# Mutating a minibinder against a Fulvivirga STAS/SEC14 protein

The binder covers a patch made largely of loops on a STAS/SEC14 domain-containing protein from Fulvivirga, where exposed phenylalanines lie among lysines, serines and glycines.

Target sequence: MKELLKLTKAGSKSPYLVFHLIDNDTLLFNWNGFLDVDNIIKVHEQSLELIKKHKIVNLIEDVRKFSGPFSKANDWFINTYTPSIIKLGVKKTAVILNDNVFTELSVTDLKENPEFKKMGLLYRVFGSMEDATEWIREDSKQTV

Starting binder, 64 residues: MNLADYPDGPMFRAGDRKPLAVMYKDSDGRVVLEFIPGREQPLTDDEIADVLIDMADAAAYLRR

This is the structural model for those sequences.
């Protein structure tokens, strides 16, 4: 796991988002704390450069410690982000949740949207990093 | 208190610990900061700064 980028608010000590590279082909979003919707969108726009540069095929969004309003960005995710990452070669997205109701409702709404489902991105929710990474690695193990 | 009982809204934590507070709008449209009972604990100066900055951003978001 290699740290690619660390984003911190002015005056804060802890980053609200750290991007990590996993297995040379997977981008981890390690979220903490709170961002408003405009900044959630902005950092996902920044991720497109990392996805292209590192030829990312898998995303992991770890939102277990995050409570920003993802649901307010769902239309943007459907209409802009998801088409963009598919064009760049992304095949799988894993989201890591626990009992965070605020974030869970947002992820469920997106996952069950009919327009999102037909886009062809494999999208799954997990309760742990271990389960998410096992799923991400399944195709690599099967082809070896 | 069960986190499923809180309204849809921002939550705040110090470091890797469970949330200590939640913020939401009430039925009158007021922004409420509610501390979760049983989550009281000492915070470092850095942890307090992190939490207060996130609370300020969340309050500004909710007032829109």
């Amino acid at each position: 796991m290699k740290e690619l980028l660390k984003l911190t608010k002015a005056g804060s000590k802890s980053p609200y988002l750290v991007f990590h590279l996993i297995d040379n082909d997977t981008l981890l979003f390690n979220w903490n704390g709170f961002l408003d919707v405009d900044n959630i969108i902005k950092v996902h726009e920044q991720s497109l450069e990392l996805i292209k540069k590192h030829k990312i095929v898998n995303l992991i969004e770890d939102v277990r410690k995050f409570s920003g309003p993802f649901s307010k960005a769902n239309d943007w995710f459907i209409n802009t982000y998801t088409p963009s990452i598919i064009k760049l070669g992304v095949k799988k997205t894993a989201v890591i949740l626990n009992d965070n109701v605020f974030t869970e409702l947002s992820v469920t709404d997106l996952k069950e949207n009919p327009e999102f489902k037909k886009m062809g991105l494999l999208y799954r929710v997990f309760g742990s990093m271990e389960d998410a990474t096992e799923w991400i690695r399944e195709d690599s193990k099967q082809t070896v | 208190m069960n986190l499923a009982d809180y309204p849809d809204g921002p939550m705040f934590r110090a470091g890797d610990r469970k949330p200590l507070a939640v913020m939401y709008k009430d039925s009158d449209g007021r922004v409420v900061l509610e501390f979760i009972p049983g989550r009281e604990q000492p915070l470092t100066d850095d942890e307090i700064a992190d939490v207060l900055i996130d609370m300020a951003d969340a309050a500004a978001y909710l007032r829109r």

At the start, the binder's helix lies across target F34 and the loop from K9 to S14, while its first strand hydrogen-bonds to target S67. All structures and binding outcomes here are computed, and none has been measured. Each design mutates the incumbent, the best binder so far, and is compared with it.

## P to V at position 10

Q: Binder P10, in the first strand, rests on target F34. With valine there, does binding drop?

A: No, it is predicted to climb, and this design becomes the incumbent. V10 touches both F34 and target S67, and binder L3 gains contact with target V101 and F102. Valine probably suits a strand better than proline while still offering F34 a nonpolar surface.

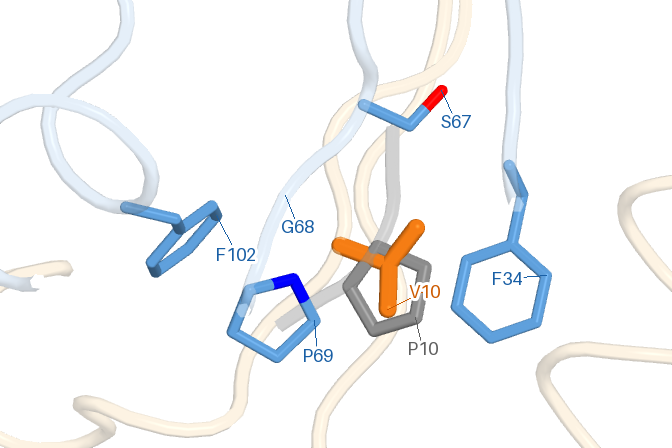
P to V at position 10 near target F34, S67 and F102, with the old side chain gray, the new one orange and target residues blue. Throughout, dashed lines are the polar contacts of just the one model drawn; a bond that most other predictions lack is treated as absent in the text.

## P to V at position 7

Q: Binder P7, in a loop, grazes target P69, F102 and L105. How does valine alter the interaction?

A: The predicted interaction is diminished. V7 has no lasting target contact, and proline's rigid ring may have been shaping the loop.

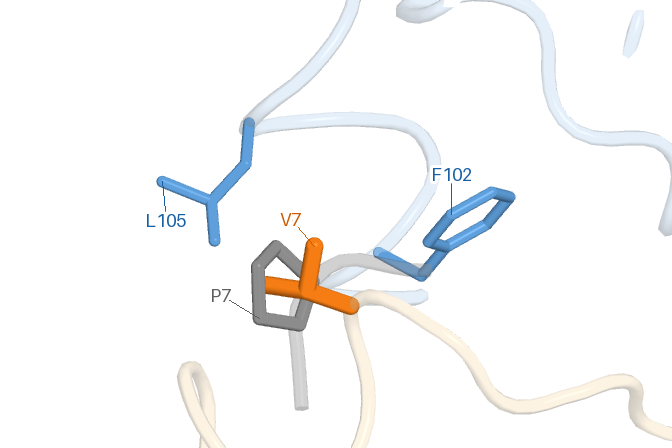
P to V at position 7, with target F102 and L105.

## I to R at position 53

Q: Binder I53, in the helix, lies against target G11 and S12. Would arginine hurt binding?

A: Yes, it is predicted to hurt badly. R53 adds contact with target K9 and a hydrogen bond to the G11 backbone, but binder D50 loses its bonds to the target backbone at K13 and S14. A long, positive side chain may disturb this lysine-bearing loop.

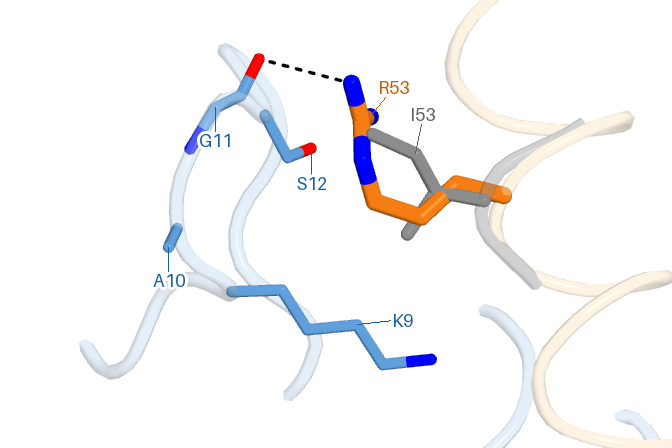
I to R at position 53, with target K9 to S12.

## I to T at position 53

Q: Is the binder improved by threonine in place of that same I53, over target G11 and S12?

A: It appears not; predicted binding is about the same, and isoleucine stays. T53 touches target K9 and bonds to the G11 backbone much as arginine does, yet D50 keeps its backbone bonds. Compact side chains seem to fit here.

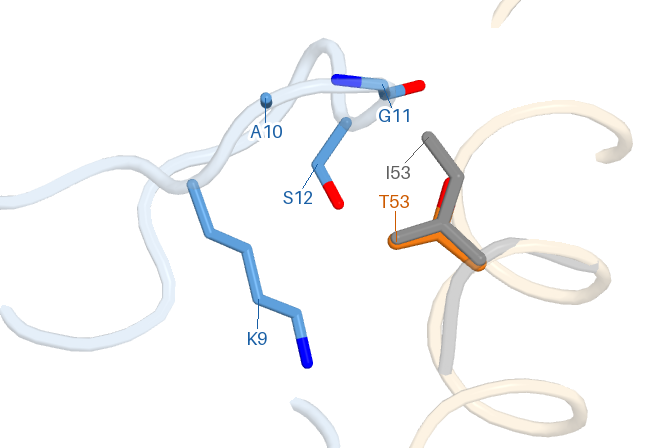
I to T at position 53, with target K9 to S12.

## D to Q at position 8

Q: Binder D8, in a loop, forms a salt bridge with target K72. With glutamine there, does binding drop?

A: No, modelled binding rises, making this the incumbent. Q8 rests on target P69 and K72 and hydrogen-bonds to S71. Its longer reach probably outweighs an exposed charge pair.

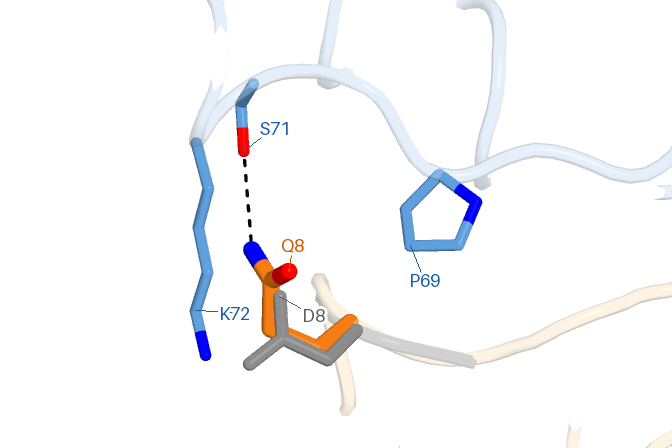
D to Q at position 8, with target P69, S71 and K72.

## P to R at position 7, F to L at 12, R to D at 13

Q: Binder P7 brushes target P69, F102 and L105, F12 brushes S67, and R13 pairs with target D99. How do arginine, leucine and aspartate, respectively, alter the interaction?

A: It is greatly diminished in the prediction. R7 reaches target L105 and pairs with D109, but L12 and D13 hold no contact, and binder Q8 loses its partners. No single mutation can be blamed.

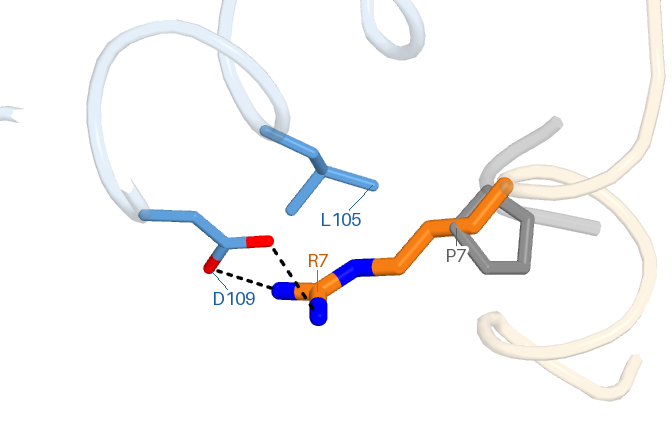
P to R at position 7, with target L105 and D109.

## L to F at position 3, Y to N at 6, D to S at 50

Q: Binder L3 rests on target F102, Y6 grazes it, and D50 hydrogen-bonds to target K13 and S14. Would phenylalanine, asparagine and serine, respectively, hurt?

A: Yes, predicted binding falls sharply, and the binder cannot be placed reliably. Losing D50's hydrogen bonds is a plausible cause, though the other mutations may contribute.

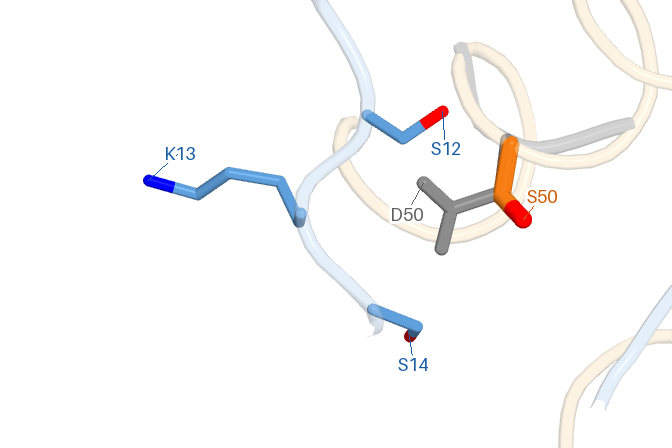
D to S at position 50, laid onto the earlier design's pose, with target S12, K13 and S14.

## P to T at position 42

Q: Binder P42 sits in a loop with no regular target contact. Is threonine an improvement?

A: It appears not; computed binding scarcely changes, and the incumbent stands. T42 also stays clear of the target, which probably explains the tolerance.

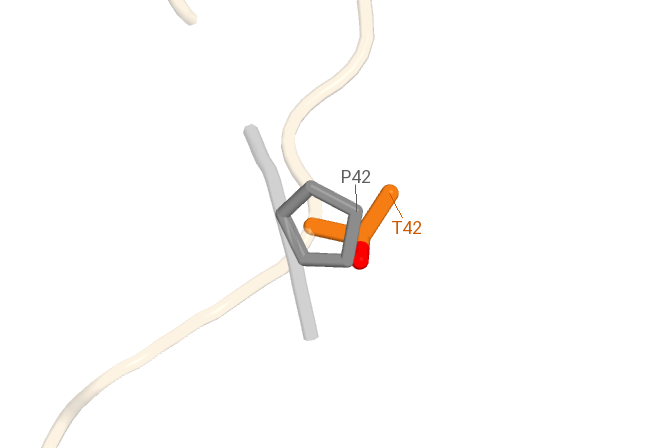
P to T at position 42, with no target residue near enough to draw.

## F to N at position 12

Q: Binder F12, in the first strand, only skims target S67. With asparagine there, does binding drop?

A: Yes, steeply in the prediction, and no dependable binding position emerges. So light a contact does not explain this; the ring may support the binder's own fold.

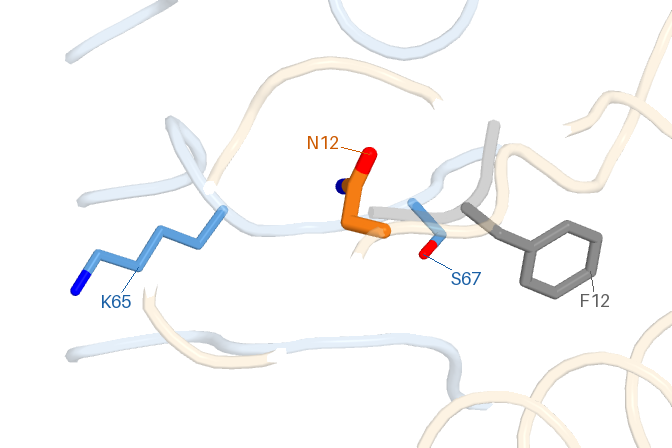
F to N at position 12, laid onto the earlier design's pose, with target K65 and S67.

## A to S at position 58

Q: Binder A58, in the helix, sits against target F34. How does serine alter the interaction?

A: The modelled interaction is much weaker, and the binder's placement becomes uncertain. A hydroxyl may be costly to bury against the ring, and serine also favors helices less than alanine does.

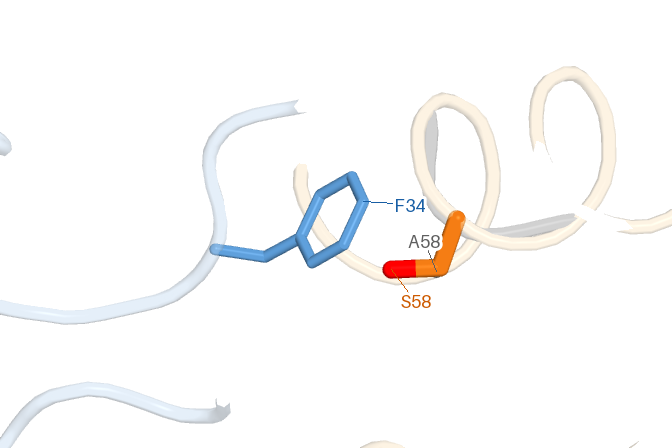
A to S at position 58, laid onto the earlier design's pose, with target F34.

## A to V at position 14, P to T at 42, V to I at 51

Q: Binder loop residues A14 and P42 and helix residue V51 make no lasting target contact. Would valine, threonine and isoleucine, respectively, hurt?

A: No, together they are expected to help, and all three enter the incumbent. None gains a target contact, so the interface offers no explanation. T42 alone changes little, which suggests that V14, I51 or the combination steadies the binder itself.

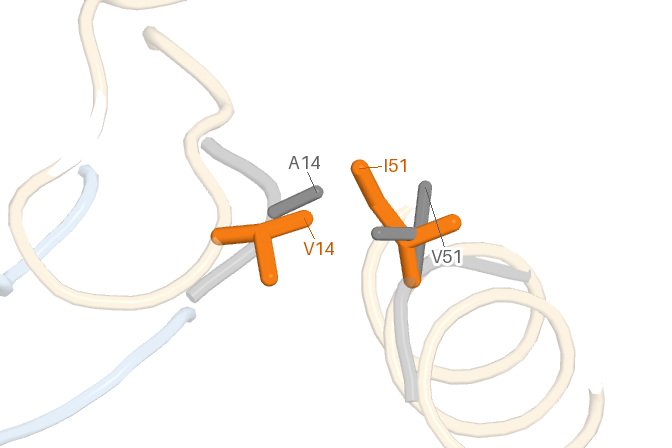
A to V at position 14 and V to I at position 51, with no target residue near enough to draw.

## R to K at position 13

Q: Binder R13 now lies lightly against target R64, K65 and N98. Is the binder improved by lysine?

A: It appears not; predicted binding worsens. The lysine grazes the same residues, binder D16 pairs with target K65, and binder D50 loses some contact with the target's K13. These small shifts give no clear reason, but keeping the charge seems insufficient.

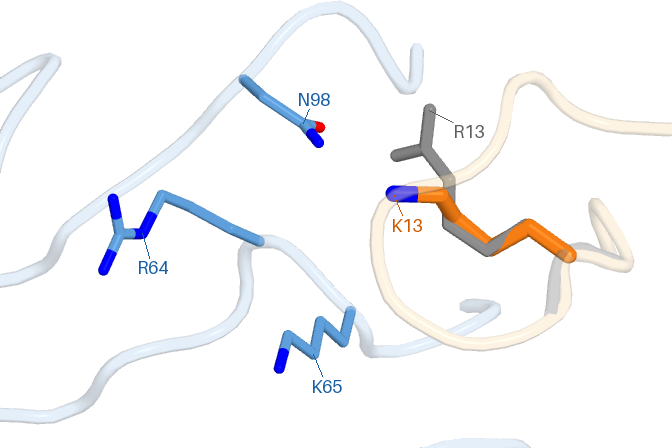
R to K at position 13, with target R64, K65 and N98.

## L to R at position 3, A to S at 4, D to E at 54

Q: Binder L3 covers target V101 and F102, A4 brushes V101 and L105, and D54 pairs with K9 and bonds to the F34 backbone. With arginine, serine and glutamate, respectively, does binding drop?

A: Yes, the computed drop is large. R3 and E54 retain the old contacts, E54 adds target G33, and S4 loses touch. Charge on a nonpolar patch or an overlong acid could be responsible, but neither is tested alone.

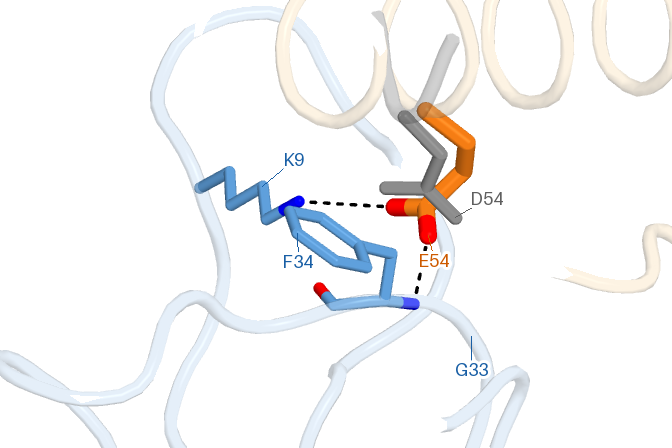
D to E at position 54, with target K9, G33 and F34.

## G to A at position 9, R to A at 13, A to V at 58

Q: Binder G9 skims target S67 to P69 and F102, R13 skims R64, K65 and N98, and A58 meets F34. How do alanines at 9 and 13, with valine at 58, alter the interaction?

A: It is predicted to weaken greatly. The binder shifts, neither new alanine holds a contact, and Q8 leaves target P69 and S71, although V58 still meets F34. Added bulk at 9 or 58 may displace the binder, but the effects cannot be separated.

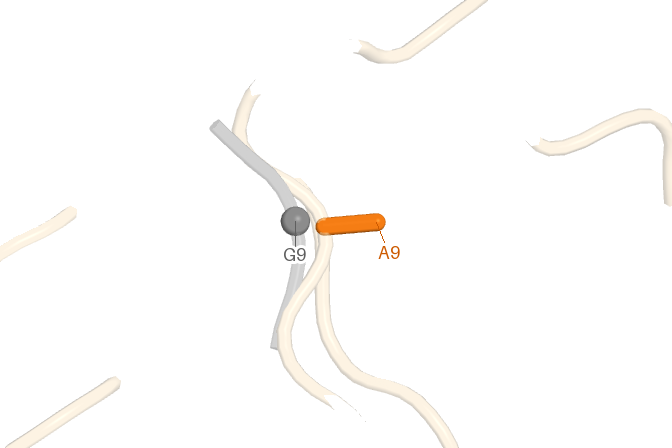
G to A at position 9, with the old binder laid onto the new pose and no target residue near enough to draw.

## A to L at position 58

Q: Would leucine alone in place of binder A58, against target F34, hurt?

A: Yes, severely, according to the prediction. L58 touches F34, but binder Y61 loses that ring and L3 loses target V101. Taken with serine and valine, this suggests a site for something both small and nonpolar.

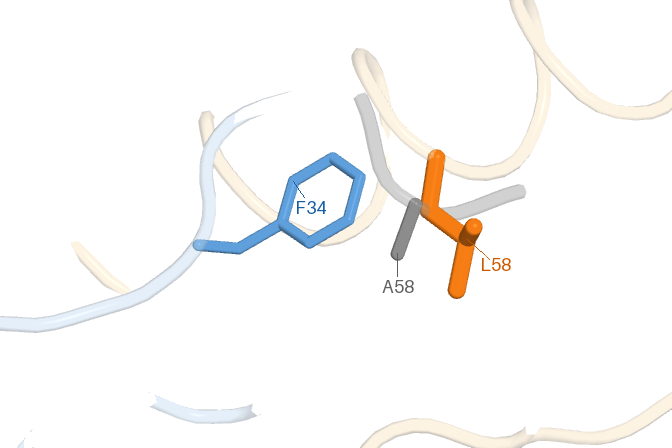
A to L at position 58, with target F34.

## Y to I at position 6

Q: Binder Y6, in a loop, makes only glancing contact with target F102. Is isoleucine an improvement?

A: It appears not; modelled binding is far worse. I6 still grazes F102 and binder R13 settles against target K65, so contacts do not account for the loss. Tyrosine may help organize the loop.

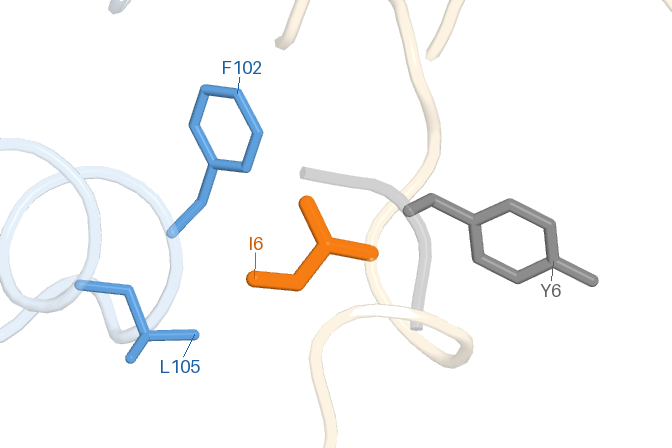
Y to I at position 6, with target F102 and L105.

## What this target wants from a binder

The best design carries P to V at position 10, D to Q at 8, A to V at 14, P to T at 42 and V to I at 51. Its interface is confidently modelled, and it is predicted to bind far better than the start.

Final binder: MNLADYPQGVMFRVGDRKPLAVMYKDSDGRVVLEFIPGREQTLTDDEIADILIDMADAAAYLRR

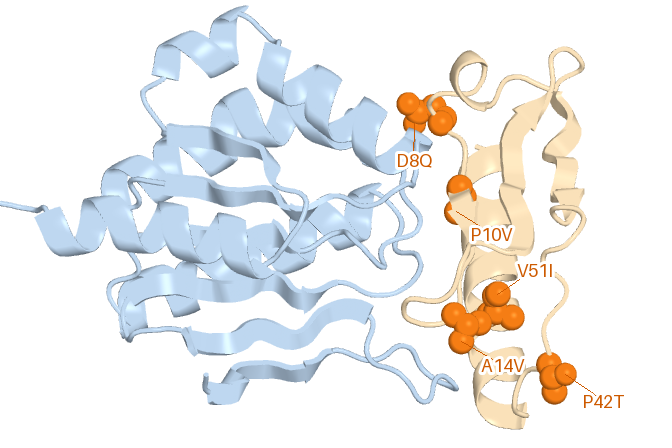
The final complex, with the target pale blue, the binder pale orange and side chains that differ from the start as orange spheres.

The predictions favor enclosing target F34 with binder V10, a small nonpolar A58 and aromatic Y61. Along the target's K9 to S14 loop, they favor keeping the aspartates, with D54 and D57 pairing with K9 and D50 hydrogen-bonding to the backbone, beside a compact isoleucine or threonine at 53. Binder M11 bonds to the target's S67 backbone, neutral polar Q8 reaches S71, and nonpolar L3, M11 and V22 cover target F102.

The predictions argue against arginine at 53, against bulk or a hydroxyl at 58, and against casually replacing binder Y6, P7, F12 or R13, which seem to matter despite their light contact with the target.